The target is a bacterial CENP-V/GFA domain-containing protein: MVEILKSTCHCGAVELALTVPDGLKNPRRCNCSICSRKGAVVASVKLENLEVVKGREFLTEYSFNTHTAKHYFCKVCGIYTHHRRRSDPSEYGVNIACIDGVLIEDYLDVECSDGRNAHPSDI

The starting binder is an antibody Fv, numbered sequentially along each chain: VH: QITLKESGPTLVKPTQTLTLTCTFSGFSLDKDAVGMSWIRQPPGKALEWLASIKRYDFKLNNPSLKSRLTVTKDTSKNQVVLTMTNMDPVDTATYYCARAKLFLPGYWYLDVWGQGTLVTVSS VL: DIQMTQSPSSLSTSVGDRVTITCRASQGIENYLAWYQQKPGKAPKLLIYAADKLESGVASRFSGSGSGTDFTFTISSLQPEDVATYFCQQVFAYPYTFGQGTKLEIK

Structure prediction before any mutation:
């Protein structure tokens, strides 16, 4: 049975459904400019496996430089929920802290990818 | 070649449960980026989306129907089944199944429709 | 729910005429709008997706435009086979909703 996870922003205005056939894949941090400021642990989800089931109108989009990556935040509470990946446009990155039942202390020892050197124009 | 065909009763009495089957060929609901939706059209009125089902059994129902709807799939038979409880004469409509295709990231369009089946609800 | 309002409800015009149908959303839906054609007794057919992109195999006389709340569907030169009901659908937010349709006839 494939699990479907519930993700919400803090205020509850935005809700995502995440289908995770292989569980939360590749939980990680990134040290690039925007990821450093978000401070989030991110997992990857295929585009077809993320559905905005509530509050699409409360999502605000941010992009910069080449405008390749699209970052989404709840416009009510400010919480980053997900983004379109720059390095793999077939996937979203999702903020795992928004997922019901995720304990952030279980993800303290995750890999940090080197986005600072891989994408120097994203400063 | 992609085909979809709705089957089931054409006459239902009030309070009975309607069960409609959509039999499809030319694609698999276990493949990426496709789903199946049920839509109805009461005589002389606008189309109404009822429910959708995708790979990994992700489901979403129109909330205006108060959970009267159940959608299931049997991928071994290439079938999707809609069950609608407590039928009423206002539910008289042509019922369609349609394939939902992921075209833009996160967004689904109904690219192939069945011929539809008229279901009349009367005493 | 996002309400989709089409105008006009019906339209009667001549072969060769330019046809324009509008669809208005009750809130911003960006470009997440589709247009469908339904000929009498037939299944609906997808013509336009993403507000302005032509589905494969659809004649080039059909086009769409708009974003946000106001959208337009155009037939550049009406043909006899274009007699149908046309309707829009928003796919921005659940529940996905349809316009009430525009019945197109030839004089």
């Amino acid at each position: 049975m494939v699990e479907i996870l519930k993700s919400t922003c803090h205020c509850g205005a935005v809700e995502l459904a995440l289908t995770v056939p292989d569980g939360l894949k590749n939980p990680r941090r990134c040290n690039c400019s925007i990821c450093s400021r978000k401070g989030a642990v991110v997992a990857s989800v295929k585009l077809e496996n993320l559905e905005v089931v509530k509050g699409r109108e409360f999502l605000t989009e941010y992009s910069f430089n080449t405008h390749t990556a699209k970052h989404y935040f709840c416009k009510v509470c400010g919480i980053y929920t997900h983004h379109r990946r720059r390095s793999d446009p077939s996937e979203y990155g999702v903020n795992i802290a928004c997922i019901d039942g995720v304990l952030i202390e279980d993800y303290l020892d995750v890999e940090c990818s080197d986005g600072r050197n891989a994408h120097p124009s994203d400063i | 070649q992609i085909t979809l065909k709705e089957s089931g009763p054409t006459l239902v009495k009030p309070t009975q449960t309607l069960t409609l089957t959509c039999t499809f060929s030319g694609f698999s609901l276990d493949k990426d980026a496709v789903g199946m939706s049920w839509i109805r059209q009461p005589p002389g009125k606008a189309l109404e989306w009822l429910a959708s089902i995708k790979r990994y059994d992700f489901k979403l129902n129109n909330p205006s129907l108060k959970s009267r709807l159940t959608v299931t799939k049997d991928t071994s038979k290439n079938q999707v089944v809609l069950t609608m409880t407590n039928m009423d004469p206002v539910d008289t409509a042509t019922y369609y199944c349609a394939r939902a295709k992921l075209f833009l990231p996160g967004y689904w369009y109904l690219d192939v429709w069945g011929q539809g089946t008229l279901v009349t609800v009367s005493s | 729910d996002i309400q989709m309002t089409q105008s006009p409800s019906s339209l009667s015009t001549s072969v060769g005429d330019r046809v324009t149908i509008t669809c208005r959303a009750s809130q911003g839906i960006e470009n997440y709008l589709a247009w469908y054609q339904q000929k009498p007794g037939k299944a609906p057919k997808l013509l336009i997706y993403a507000a302005d992109k032509l589905e494969s195999g659809v004649a080039s006389r059909f086009s769409g435009s708009g974003s946000g709340t106001d959208f337009t569907f155009t037939i550049s030169s009406l043909q006899p086979e274009d007699v149908a009901t046309y309707f829009c659908q928003q796919v921005f937010a659940y529940p996905y909703t349809f316009g009430q349709g525009t019945k197109l006839e030839i004089k």

The heavy chain meets the target's acidic E48 and E51, a strand surface around I4, and a patch at L47 and R84. The light chain reaches target E51, R56 and E57. Every structure and binding effect here, however believable, is computed rather than measured.

## Heavy 107 and light 32

Is heavy Y107W/light Y32Q likely to strengthen binding? No, the pair is predicted to be neutral. Heavy Y107 hydrogen-bonds to target R56, which light Y32 only grazes, and neither replacement keeps a steady contact. Those interactions seem dispensable, and the starting design remains the current lead.

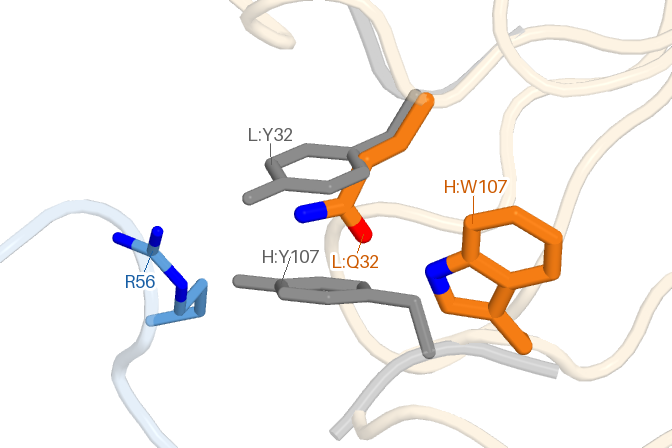
Heavy Y107W/light Y32Q near target R56, with old side chains gray, new ones orange and target residues blue. Here and below, any dashes link polar atoms that lie close in one sampled model; a bond that most other predictions lack is treated as absent in the text.

## Methionine at light 30

Does light E30M enhance predicted binding? No, it reduces it sharply. Light E30, in CDR-L1, forms a salt bridge with target R56. Uncharged methionine cannot do that, which may explain the drop, although this candidate cannot be placed reliably on the target.

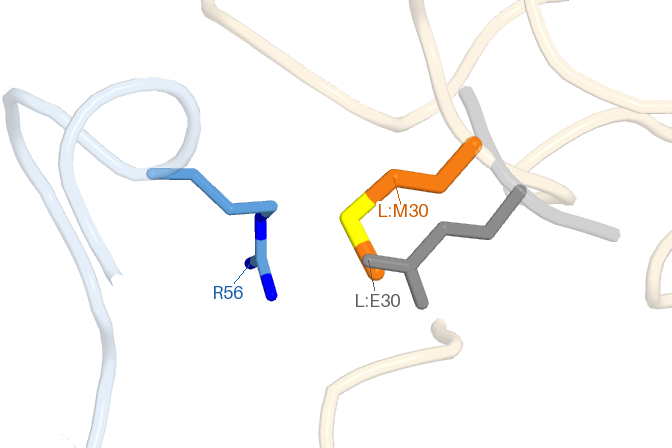
Light E30M beside target R56.

## Arginine at light 30

If your budget covers only predicted improvements, does light E30R qualify? It doesn't; computed binding goes down. A positive charge replaces the acidic partner of target R56, and the binding geometry is uncertain. Losing the acid could explain both results here, but charge alone does not explain why arginine costs less than methionine.

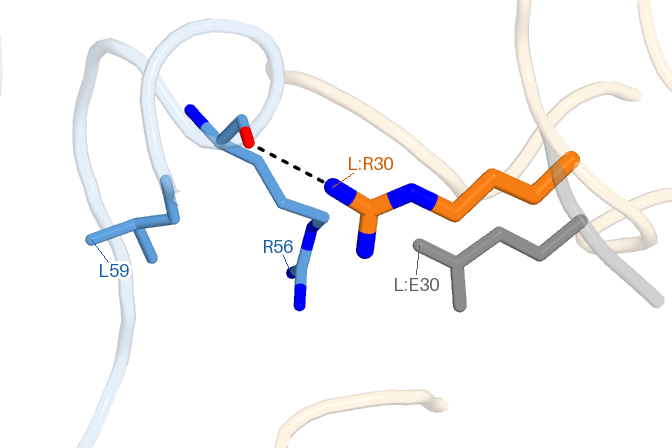
Light E30R with target R56 and L59.

## Histidine at heavy 58

Suppose someone swaps in heavy F58H: is that an upgrade? No, it is a large predicted downgrade. This CDR-H2 phenylalanine rests against target strand residues I4, A17, E51 and V53. No dependable complex emerges with histidine, whose smaller, more polar ring may suit this largely hydrophobic patch poorly.

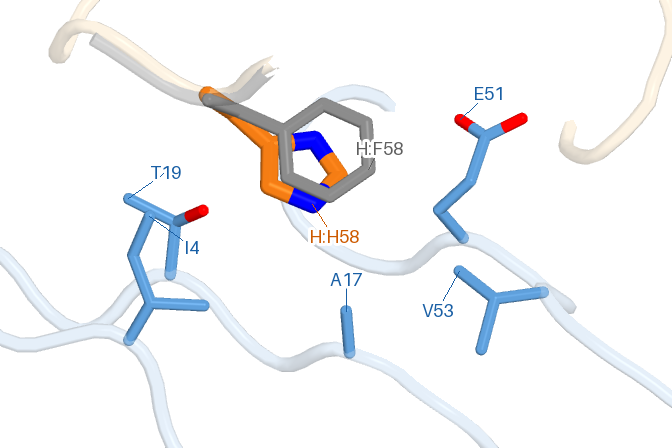
Heavy F58H, overlaid on the earlier design's pose, with target I4, A17, E51 and V53.

## Glutamate at heavy 105

Does heavy P105E compromise binding? It doesn't; it is predicted to strengthen it. Proline in CDR-H3 lies against target L47 and R84. Glutamate keeps contact with R84, forms salt bridges with target K70 and R84, hydrogen-bonds to Y72 and makes a backbone hydrogen bond with Y92. An acid appears to use positive charges that proline leaves unanswered. Elsewhere, heavy R55 gains a salt bridge with target E48. This candidate becomes the current lead.

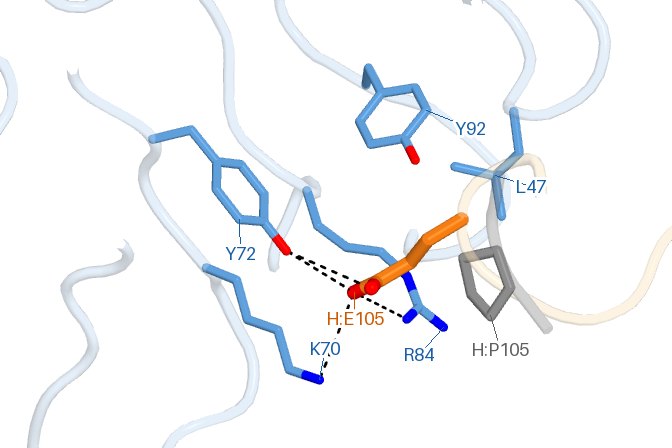
Heavy P105E among target L47, K70, Y72, R84 and Y92.

## Heavy 58 and 105

Is heavy F58Y/E105I likely to tighten binding? No, it is expected to weaken it greatly. Tyrosine adds a hydroxyl to the ring facing target I4 and A17, while isoleucine cannot form salt bridges with target K70 and R84. Either could hurt, and the modelled complex is too uncertain to show how.

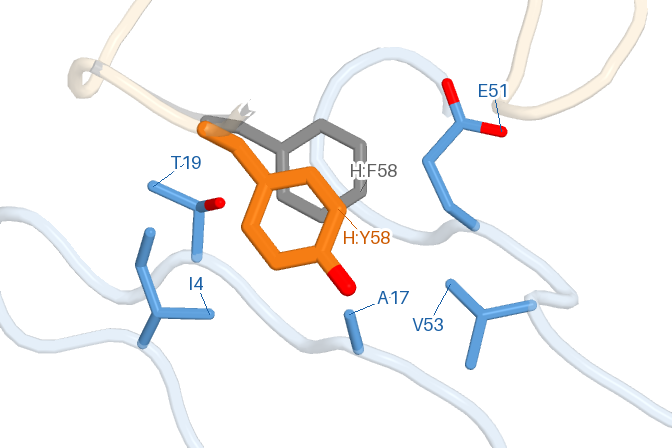
Heavy F58Y, superimposed on the earlier design's pose, with target I4, A17, E51 and V53.

## Heavy 32 and light 30

Does heavy D32Y/light E30D enhance binding? Yes, predicted binding improves. In the current lead, heavy D32 in CDR-H1 has no stable contact, whereas tyrosine settles against target E48. Light D30 preserves the salt bridge to target R56. Heavy A33 also gains a backbone hydrogen bond to target E48, and heavy E105 packs against target Y92.

Trading an acid for a neutral ring beside a target glutamate plausibly helps, but neither replacement is tested alone. Both carry forward.

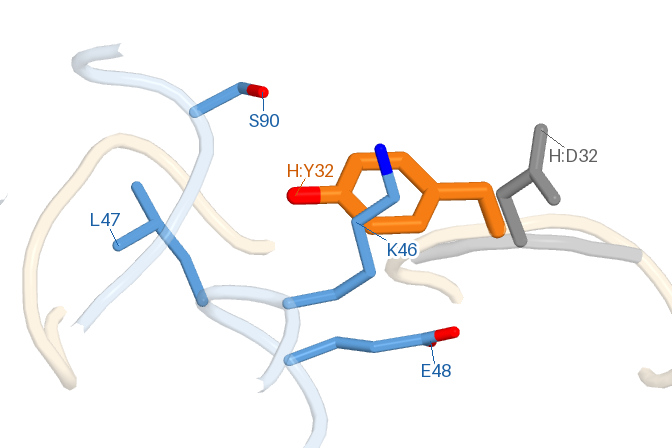
Heavy D32Y with target K46, L47, E48 and S90.

## Arginine at heavy 107

With funds only for tighter binders, would heavy Y107R make the cut? It wouldn't; modelled binding falls. The tyrosine has no steady contact at this stage, while arginine brings a positive charge near target R56. Repulsion may contribute, as may heavy E105 losing its hydrogen bond to target Y72 and its packing against R84 and Y92.

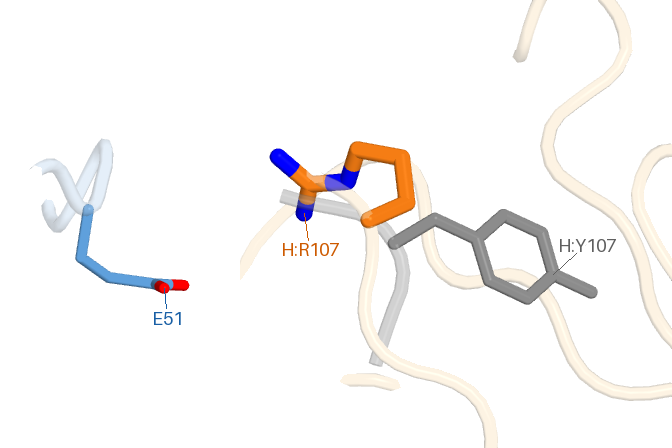
Heavy Y107R with target E51.

## Heavy 34 and 103

Would swapping in heavy V34L/F103M be an upgrade? No, the prediction is more of a wash. Neither position holds a target contact before or after. Elsewhere, heavy Y107 regains its hydrogen bond to target R56, light D30 nears the like-charged target E61, and heavy E105 loses contacts with target Y72 and R84. These shifts may offset one another. The current lead stays.

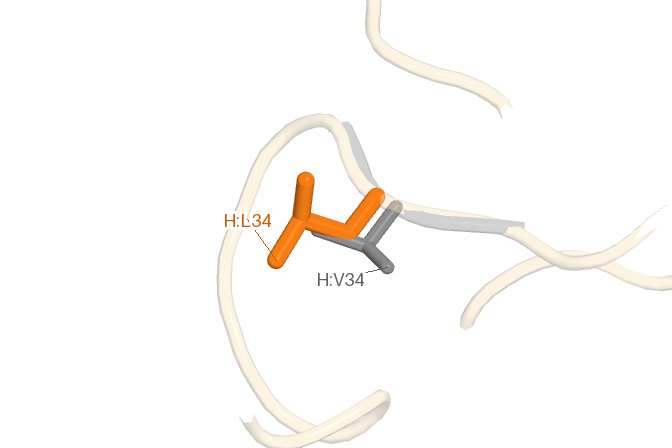
Heavy V34L, with no target residue near enough to draw.

## Heavy 108 and light 93

Is binding compromised by heavy W108S/light A93K? Yes, a severe loss is predicted. Serine gives up the packing of heavy W108 against target E48. Light 93, in CDR-L3, trades contact with target R56 for a salt bridge to E57, while heavy E105 loses its bonds to target K70 and Y72. The losses apparently outweigh the gains, though the two replacements cannot be judged separately.

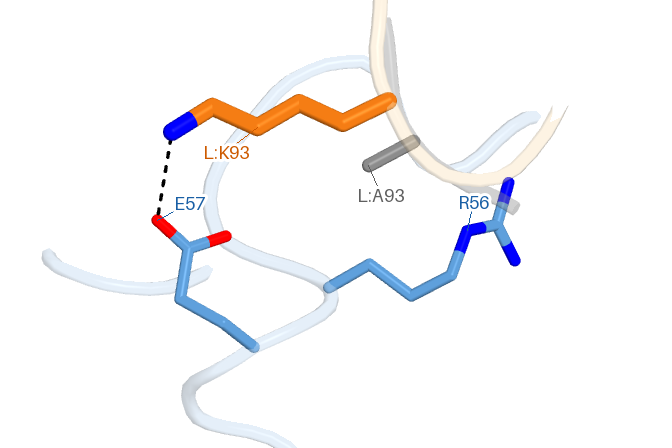
Light A93K beside target R56 and E57.

## Heavy 55 and 104

Is heavy R55S/L104D likely to strengthen binding? No, computed binding is much weaker. Serine removes the charge that heavy R55 pairs with target E48, and aspartate replaces a leucine that only brushes target R84. The missing salt bridge is one possible cause, but this double replacement yields no trustworthy structure.

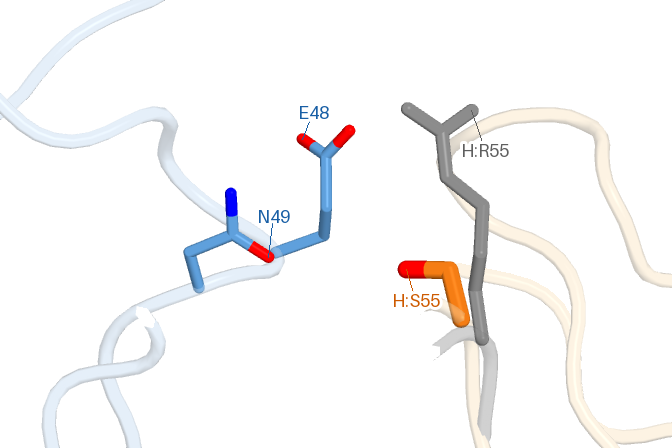
Heavy R55S with target E48 and N49.

## Heavy 54 and 57

Does heavy K54N/D57N enhance binding? No, it is predicted to reduce it greatly. Heavy K54 forms a salt bridge with target E51, whereas asparagine merely skims target E48. Heavy 57 has no stable contact either way. That points toward the lost bridge without isolating it, and new packing of heavy Y32 against target K46 does not compensate.

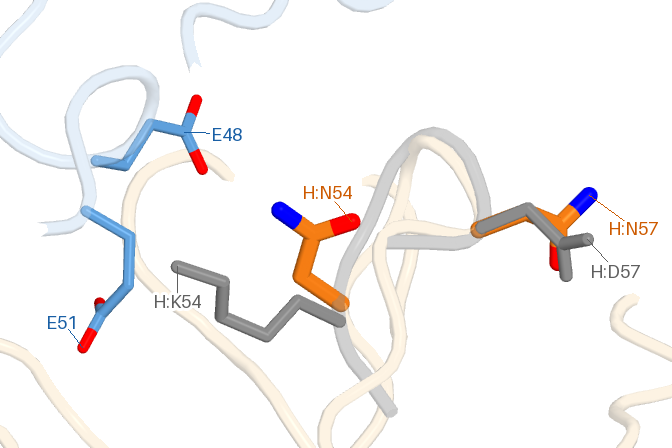
Heavy K54N/D57N with target E48 and E51.

## Lysine at heavy 108

On a budget reserved for improvements, does heavy W108K qualify? It doesn't; predicted binding drops steeply. Lysine gains a salt bridge with target E51 but loses tryptophan's packing against E48. Heavy L102 also lets go of target L47, and heavy E105 loses contacts with target Y72 and Y92. As the serine candidate also suggests, the large ring may help brace CDR-H3.

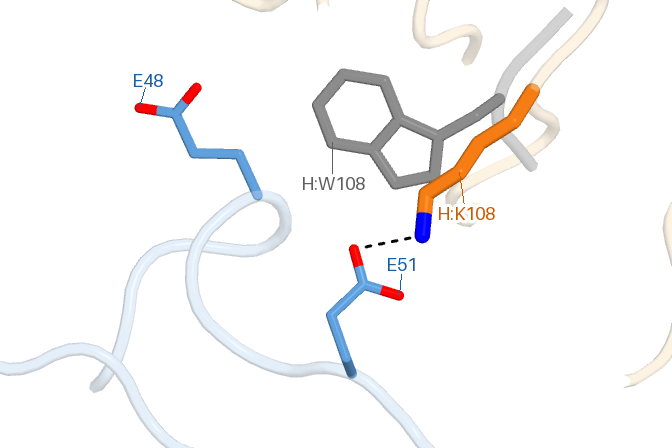
Heavy W108K beside target E48 and E51.

## Heavy 54 and 105

Suppose you try heavy K54N/E105P: is that a step up? No, it is a large step down in modelled binding. Asparagine again loses the bridge to target E51. Proline returns to target L47 and R84, giving up the bridges to K70 and R84. Since glutamate alone outperformed proline earlier, this reversal probably contributes.

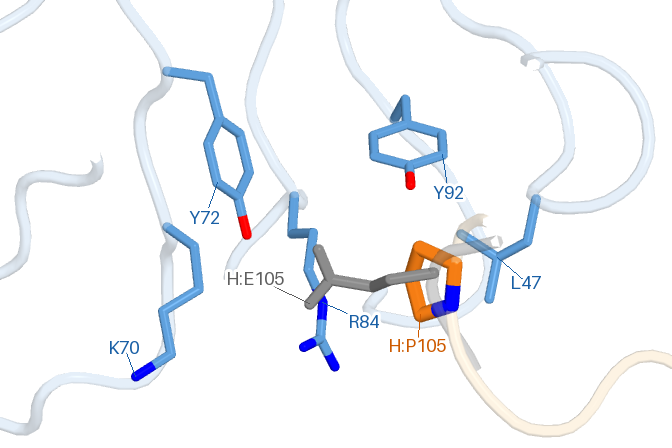
Heavy E105P among target L47, K70, Y72, R84 and Y92.

## Heavy 34 and 58

Does heavy V34L/F58W compromise binding? It doesn't; predicted binding strengthens. Phenylalanine at heavy 58 touches target I4, A17 and E51, and tryptophan keeps I4 and E51. Heavy 34 still makes no steady contact. Elsewhere, heavy R55 gains packing against target E48, light F92 against target E57, and light Y94 hydrogen-bonds to target E51.

The larger ring may reseat the interface, but heavy V34L, previously part of a neutral pair, could also contribute. Both are kept.

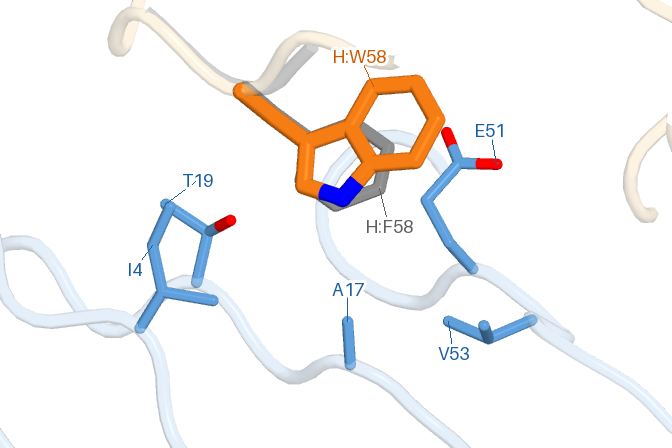
Heavy F58W with target I4, A17, T19, E51 and V53.

## What the target asks for

The best design overall carries heavy D32Y/V34L/F58W/P105E and light E30D, and is predicted to bind far better than the start: VH: QITLKESGPTLVKPTQTLTLTCTFSGFSLDKYALGMSWIRQPPGKALEWLASIKRYDWKLNNPSLKSRLTVTKDTSKNQVVLTMTNMDPVDTATYYCARAKLFLEGYWYLDVWGQGTLVTVSS VL: DIQMTQSPSSLSTSVGDRVTITCRASQGIDNYLAWYQQKPGKAPKLLIYAADKLESGVASRFSGSGSGTDFTFTISSLQPEDVATYFCQQVFAYPYTFGQGTKLEIK

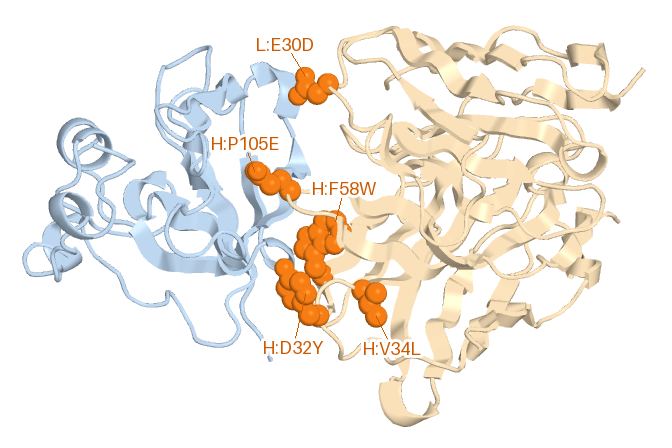
The final complex, with the target pale blue, the binder pale orange and changed side chains as orange spheres.

The predictions favor matched charges: glutamate at heavy 105 for target K70 and R84, lysine at heavy 54 for target E51, and arginine at heavy 55 for target E48. They also favor an acid at light 30, although in the final complex target R56 is held by light Y32 and F92 instead.

Around these charges, they favor aromatic packing: heavy Y32 and W108 against target E48, and tryptophan or phenylalanine at heavy 58 against target I4. Heavy Y56 and L102 add packing but are never varied.

They argue against histidine at heavy 58, arginine at heavy 107, and trading the ring at heavy 108 for a salt bridge. Preferences drawn only from paired replacements, including those at heavy 32, 54 and 55 and tryptophan at heavy 58, remain less certain.